Interviewer: A tryptophan on a loop, just ahead of a helix, marks this site on a YceI family protein from Saprospirales.

The target, possibly one domain of that protein, is: MFKLITTFTLVTAFLFLQPDTALLDQLPPAPGTIEFIGDAGTPNVFTFENWGFTQIENAGDPENIRVEAVFDVRSLQCDWKELEKNILKKKDYFFVRKFPEARLLIDGATAIEEGKYTTEALLTLKGISKKVTLVFTLSEEAPYTVHAEGVIQRRMFKFTGDGPKEEVPVKVDAVLEVRQKN

The starting minibinder is: SLSEEELEELKEIKKKANIFKGFFSDPKKKKKYEKEVREALKNSKSVKELEEKFDEIIEKYQAKFDKEDDED

This is the structural model for those sequences.
Amino acid sequence: MFKLITTFTLVTAFLFLQPDTALLDQLPPAPGTIEFIGDAGTPNVFTFENWGFTQIENAGDPENIRVEAVFDVRSLQCDWKELEKNILKKKDYFFVRKFPEARLLIDGATAIEEGKYTTEALLTLKGISKKVTLVFTLSEEAPYTVHAEGVIQRRMFKFTGDGPKEEVPVKVDAVLEVRQKN
Amino acid sequence: SLSEEELEELKEIKKKANIFKGFFSDPKKKKKYEKEVREALKNSKSVKELEEKFDEIIEKYQAKFDKEDDED
């Protein structure tokens, strides 16, 4: 009796410690838009439908800002289903079966001009963590809105597929608010 | 004669064919695909017929990709 109760409790507790993918499933609607351009002779726009901020600190003091965002790679969208499918599934692209999640960490920024900042953000994509340069603007007062731009070098993240340009432009337009669970 | 809509559709088919070509890792399969697309462009009597042939080509090679990707 006592051993069975203890074993059952440990198994139940272990099941509640599910992988972080459950966090992505619980996110509310995305706080804005993320677009990136893949160009293999013709530019194609890709978006993520499911993403959000998990941490925001010091948005009113942007040089000391700290932001964490999580992206559900499975929510990638474009207008052509075969392109979407191949980019997601192939090992020399997202390889979504193994890497369903991407993360971005901003920790500090440098003012370029009033309301405009640059940062070396830590992007974790395809299991690889690398710094990428982002330029962003913030609205003057809360609720803060952000516009961010950058260029990702795709081979830094082992996107070795032949054809696309190395440089992948990215832009983000969002409300800088932590997503709350329903 | 092609309408403005048909000309745009032809342009889109050619763009898609070029993009899809980029997913081949095997040069021999890539060349076979290119040949099939070229023959479809040459032999089709209308943009609608070309679109149908192109869709069949994409479906065939997409099925091959799906098998390769599932096994890796």

How do they meet?

Designer: The binder's first helix lies against that residue, the target's Trp80, while its third helix faces a run of target lysines. Every structure and change in binding here is computed, and none is measured.

Interviewer: Is complex formation favoured by lysine in place of Glu51 and threonine in place of Phe65, both in the binder's third helix?

Designer: It is predicted to be strongly disfavoured. Position 51 makes no steady contact either way. Phe65 rests against the target's Lys90, whereas threonine hydrogen-bonds to it. Losing that packing may matter, but the replacements come together.

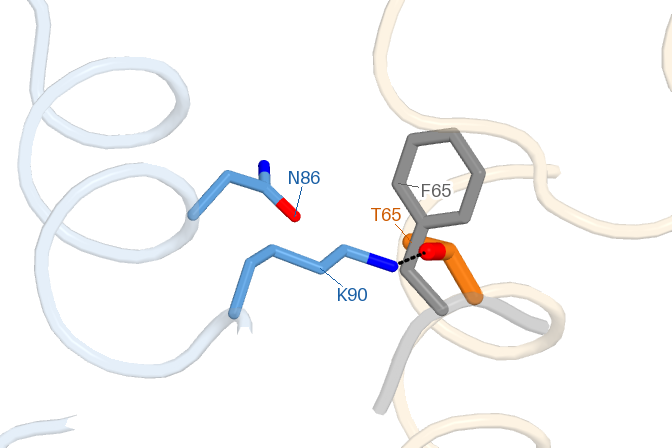
Threonine in place of Phe65 near the target's Asn86 and Lys90, with old side chain gray, new orange and target residues blue. Here and below, any dashes link polar atoms that lie close in one sampled model; the text counts only contacts that most of the models share.

Interviewer: Would histidine in place of Ile19, in the first helix, leave binding unaffected?

Designer: No, predicted binding drops sharply. Ile19 lies against the target's Trp80, and with histidine no reliable placement emerges. That ring probably prefers a nonpolar neighbour.

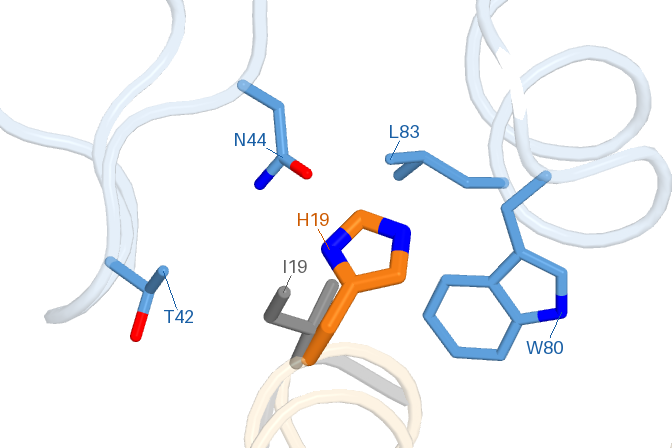
Histidine in place of Ile19, overlaid on the earlier pose near the target's Trp80 and Leu83.

Interviewer: Is glutamine there, with glycine in place of Ala17, an upgrade or a downgrade?

Designer: A large predicted downgrade, again without a trustworthy pose. Glutamine is another polar substitute beside the target's Trp80. Ala17 has no steady contact, but glycine could loosen the helix, so either may contribute.

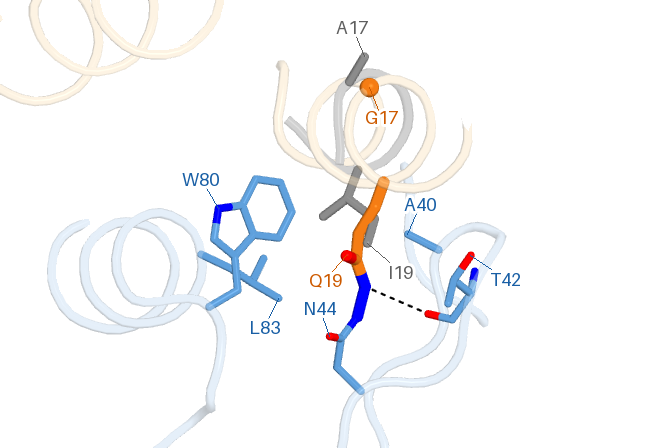
Glutamine in place of Ile19 and glycine in place of Ala17, with the target's Thr42 and Trp80.

Interviewer: Would you expect glutamate in place of Gln62 and arginine in place of Asp66 to help engagement?

Designer: No, they should hinder it severely. In the third helix, Gln62 touches the target's Glu82 and hydrogen-bonds to its Asn86, while Asp66 pairs with its Lys85 and Lys89. The candidate's pose is uncertain, but both replacements could bring like charges together.

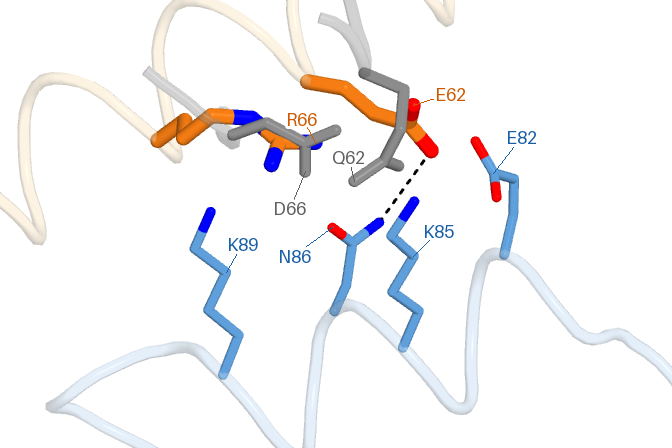
Glutamate in place of Gln62 and arginine in place of Asp66, near the target's Glu82, Lys85 and Lys89.

Interviewer: Do alanine in place of Lys11 and lysine in place of Ser25 favour the complex?

Designer: They do in the model, and this becomes the parent sequence. Neither original residue holds the target steadily, nor does Ala11. Lys25, on a loop, only grazes the target's Asp92. Charge attraction might contribute, but the contacts explain little.

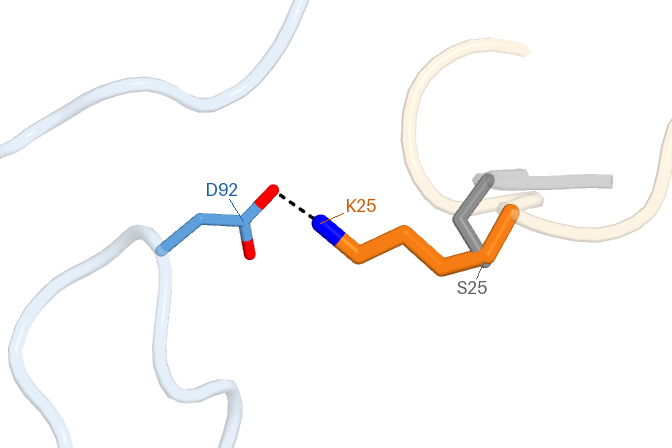
Lysine in place of Ser25, with the target's Asp92.

Interviewer: Is binding indifferent to glutamine in place of Phe65?

Designer: No, it is predicted to fall steeply. Glutamine merely brushes the target's Asn86 and Lys90, and the binder's Lys15, Asn18 and Asp70 lose contacts. The ring seems to supply a broad surface for Lys90's hydrocarbon stem.

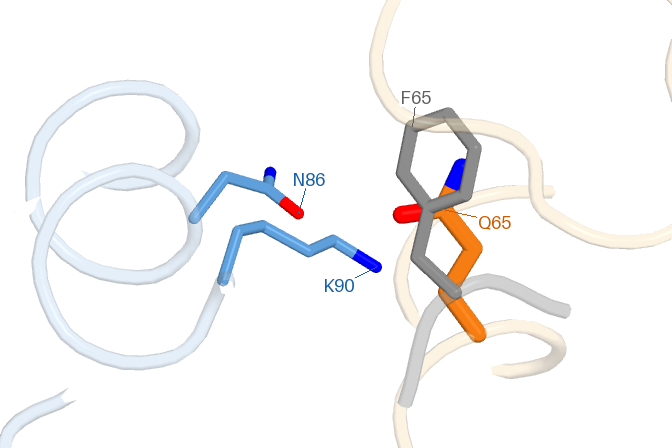
Glutamine in place of Phe65, with the target's Asn86 and Lys90.

Interviewer: Upgrade or downgrade for glutamine in place of Phe23?

Designer: A major computed downgrade. From the first helix, Phe23 nestles among the target's Leu83, Asn86, Ile87, Lys90 and Tyr93. Glutamine yields no dependable pose, presumably because an amide suits that largely greasy pocket poorly.

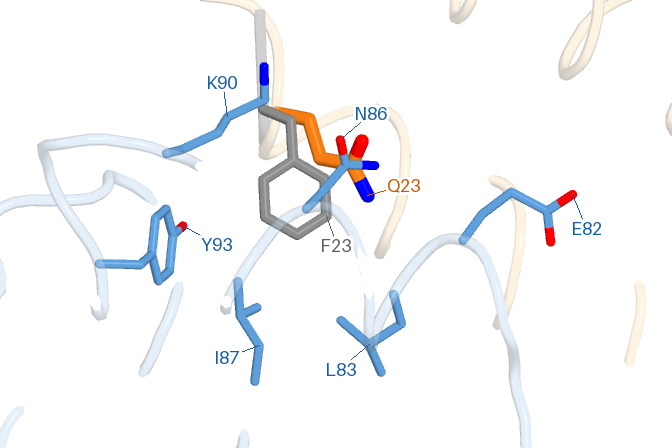
Glutamine in place of Phe23, overlaid on the earlier pose among the target's Leu83, Ile87 and Tyr93.

Interviewer: Should tryptophan in place of Asp66 help?

Designer: No, it should hinder engagement considerably. Tryptophan leans on the target's Lys89 but gives up both of aspartate's salt bridges, and the binder's Asp70 loses its own. New contacts elsewhere apparently cannot replace that charge pairing.

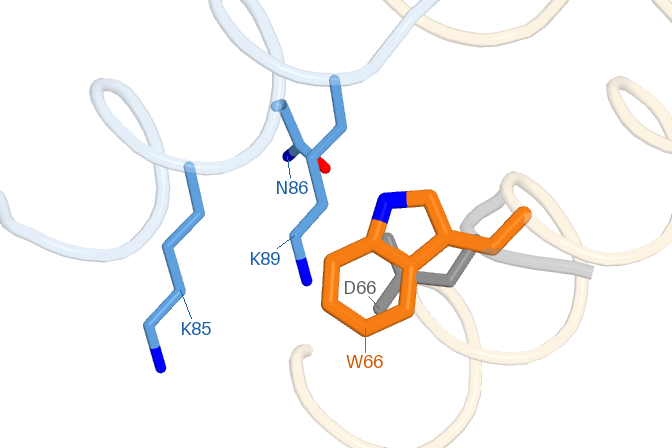
Tryptophan in place of Asp66 near the target's Lys85 and Lys89, with the old binder overlaid on the new pose.

Interviewer: Is the complex favoured by valine in place of Asp69, late in the third helix?

Designer: It is heavily disfavoured in the prediction. Asp69 forms a salt bridge with the target's Lys90, while valine finds no steady partner. The binder's Asp70 also trades its bridge to the target's Lys89 for contact with Lys91. Negative charge appears valuable here.

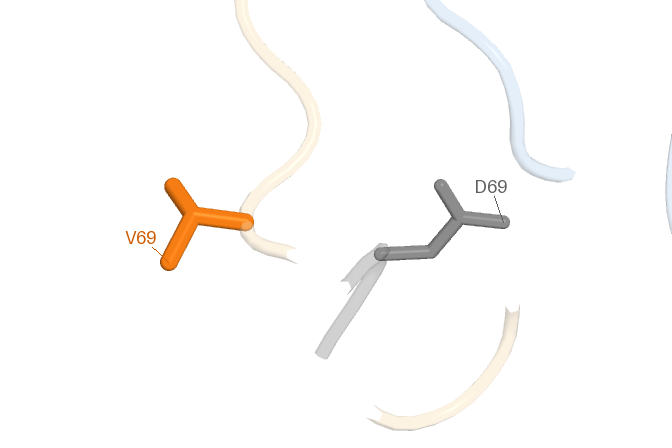
Valine in place of Asp69, with the old binder overlaid on the new pose and no target residue close enough to draw.

Interviewer: Would glutamate in place of Asp72, at the binder's tail, leave binding unaffected?

Designer: Yes, essentially, as modelled. Both acids pair with the target's Lys91. Glutamate adds packing there and a backbone hydrogen bond to the target's Arg97, without evident benefit. The parent sequence keeps aspartate.

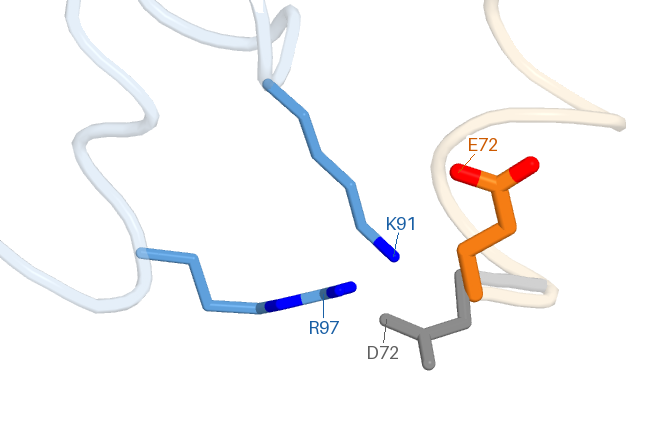
Glutamate in place of Asp72, with the target's Lys91 and Arg97.

Interviewer: Are tyrosines in place of Lys15 and Ile58 an upgrade?

Designer: They are a large predicted downgrade. Tyr15 keeps lysine's contact with the target's Thr42 and adds hydrogen bonds to that residue's backbone and to Asn44. Tyr58, like isoleucine, touches the target's Glu82. But the binder's Asn18, Phe20 and Gln62 lose contacts, so the added bulk may disturb the fit.

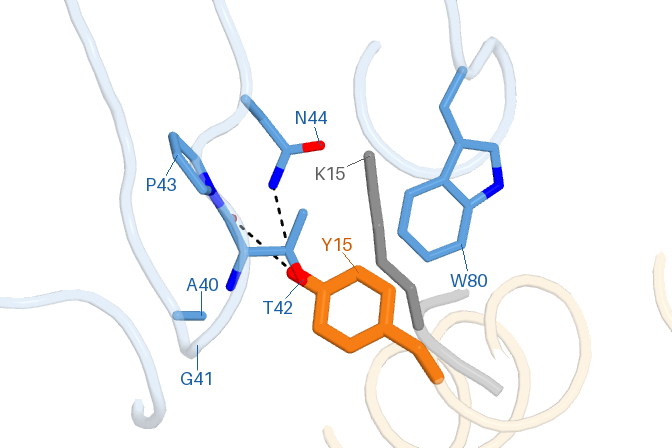
Tyrosine in place of Lys15, near the target's Thr42, Asn44 and Trp80.

Interviewer: Would you expect help from tyrosine in place of Phe23 and glutamate in place of Asp66?

Designer: No, they should hinder engagement greatly, and no credible pose results. A hydroxyl might sit badly in the pocket, or the longer acid might misalign with the target's Lys85 and Lys89. The pair cannot tell us which.

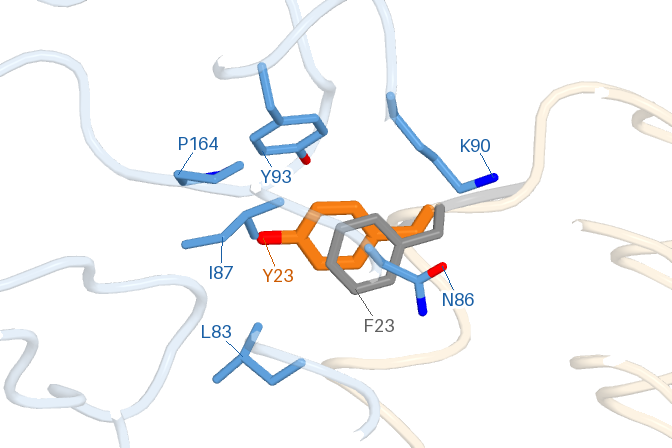
Tyrosine in place of Phe23, overlaid on the earlier pose near the target's Leu83, Ile87 and Tyr93.

Interviewer: Does glutamate in place of Gln62, alone, favour the complex?

Designer: The prediction is strongly against it. The hydrogen bond to the target's Asn86 survives and a bridge to its Lys85 forms, but the new charge sits near its Glu82. The binder's Asp66 and Asp70 each lose a bridge. Repulsion and competition for Lys85 are plausible causes.

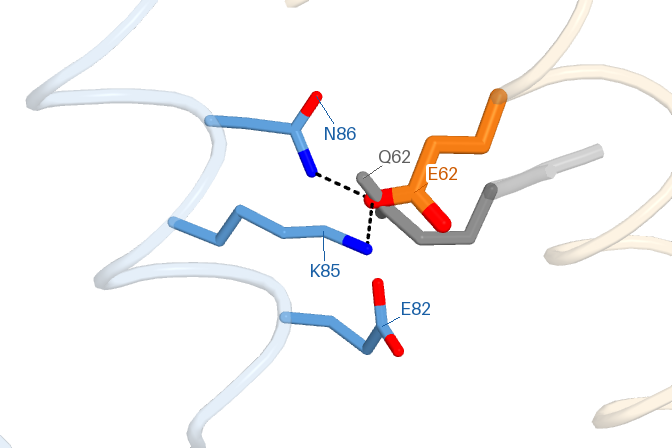
Glutamate in place of Gln62, with the target's Glu82, Lys85 and Asn86.

Interviewer: Does valine in place of Phe23 leave binding unchanged?

Designer: No, computed binding drops steeply, with no convincing placement. Valine is nonpolar but probably too short to fill the pocket, suggesting that size matters as well as greasiness.

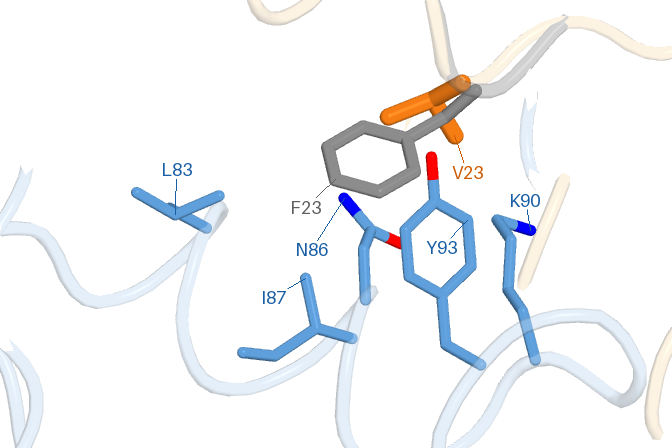
Valine in place of Phe23, overlaid on the earlier pose among the target's Leu83, Ile87 and Tyr93.

Interviewer: Is phenylalanine in place of Gly22, in the first helix, an upgrade or a downgrade?

Designer: A predicted upgrade, carried into the parent sequence. Glycine scarcely reaches the target's Tyr93 and Asp162, whereas the ring settles against its Ala40, Asp162 and Gly163. It likely fills vacant space between loops, and may also steady the helix.

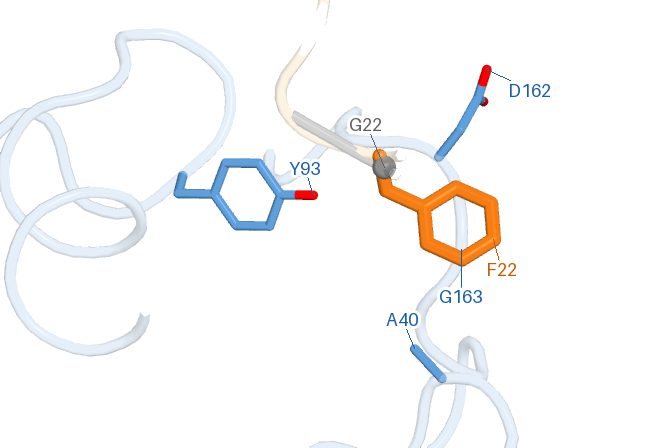
Phenylalanine in place of Gly22, with the target's Ala40, Tyr93, Asp162 and Gly163.

Interviewer: Should isoleucine in place of Lys16 and glutamine in place of Asn18 help?

Designer: No, they should hinder engagement badly. In the first helix, Lys16 lies along the target's Trp80, and Asn18 hydrogen-bonds to its Ala40 backbone. Both contacts may depend on side-chain length, but the candidate's pose is too uncertain to say.

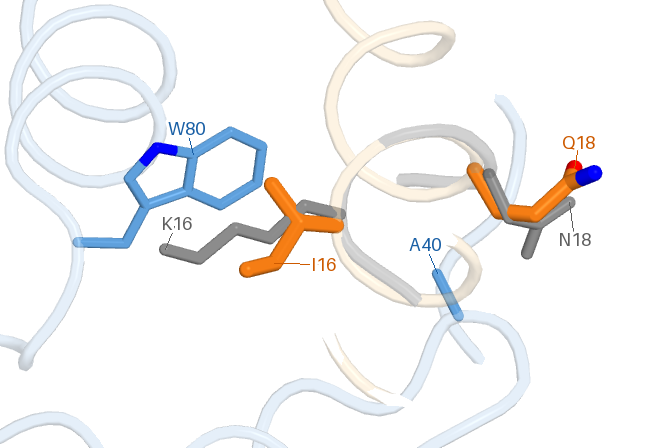
Isoleucine in place of Lys16 and glutamine in place of Asn18, overlaid on the earlier pose by the target's Ala40 and Trp80.

Interviewer: Is complex formation favoured by alanine in place of the binder's Ser44?

Designer: It looks unaffected in the model. This loop position has no steady target contact with either residue, and serine stays.

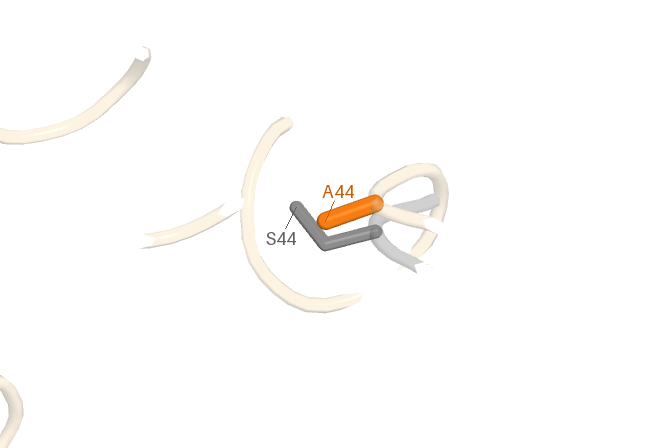
Alanine in place of Ser44, with no target residue close enough to draw.

Interviewer: Would leucine in place of Phe65 leave binding unaffected?

Designer: No, predicted binding drops, though less drastically than with glutamine. Leucine only skims the target's Asn86 and Lys90, so being nonpolar seems insufficient without the ring's reach.

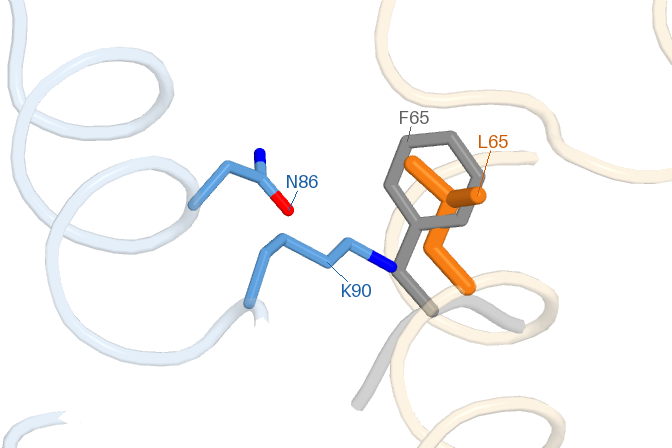
Leucine in place of Phe65, with the target's Asn86 and Lys90.

Interviewer: Which design comes out best?

Designer: The one carrying Ala11, Phe22 and Lys25, which is predicted to bind better than the start, with a confidently modelled interface.

Its sequence is: SLSEEELEELAEIKKKANIFKFFFKDPKKKKKYEKEVREALKNSKSVKELEEKFDEIIEKYQAKFDKEDDED

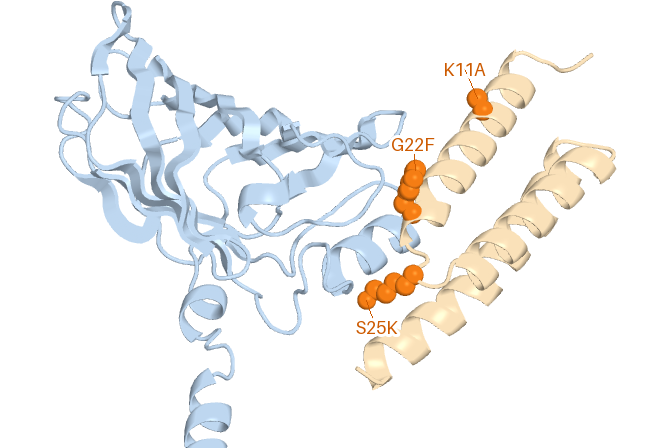
The final complex, target pale blue and binder pale orange, with side chains that differ from the start as orange spheres.

Interviewer: What does this target want from a binder?

Designer: The predictions favour phenylalanine at binder position 23 in the target's Leu83, Ile87 and Tyr93 pocket, at 22 against its loops, and at 65 over its Lys90. They favour nonpolar Ile19 against the target's Trp80, flanked by the binder's Lys16 and Phe20. On the third helix, they favour neutral Gln62 beside the target's Glu82, and aspartates at 66, 69 and 70 facing its lysines. They argue against shrinking the rings at 23 and 65, putting polar residues at 19 or 23, adding negative charge at 62, or removing it from 66 or 69.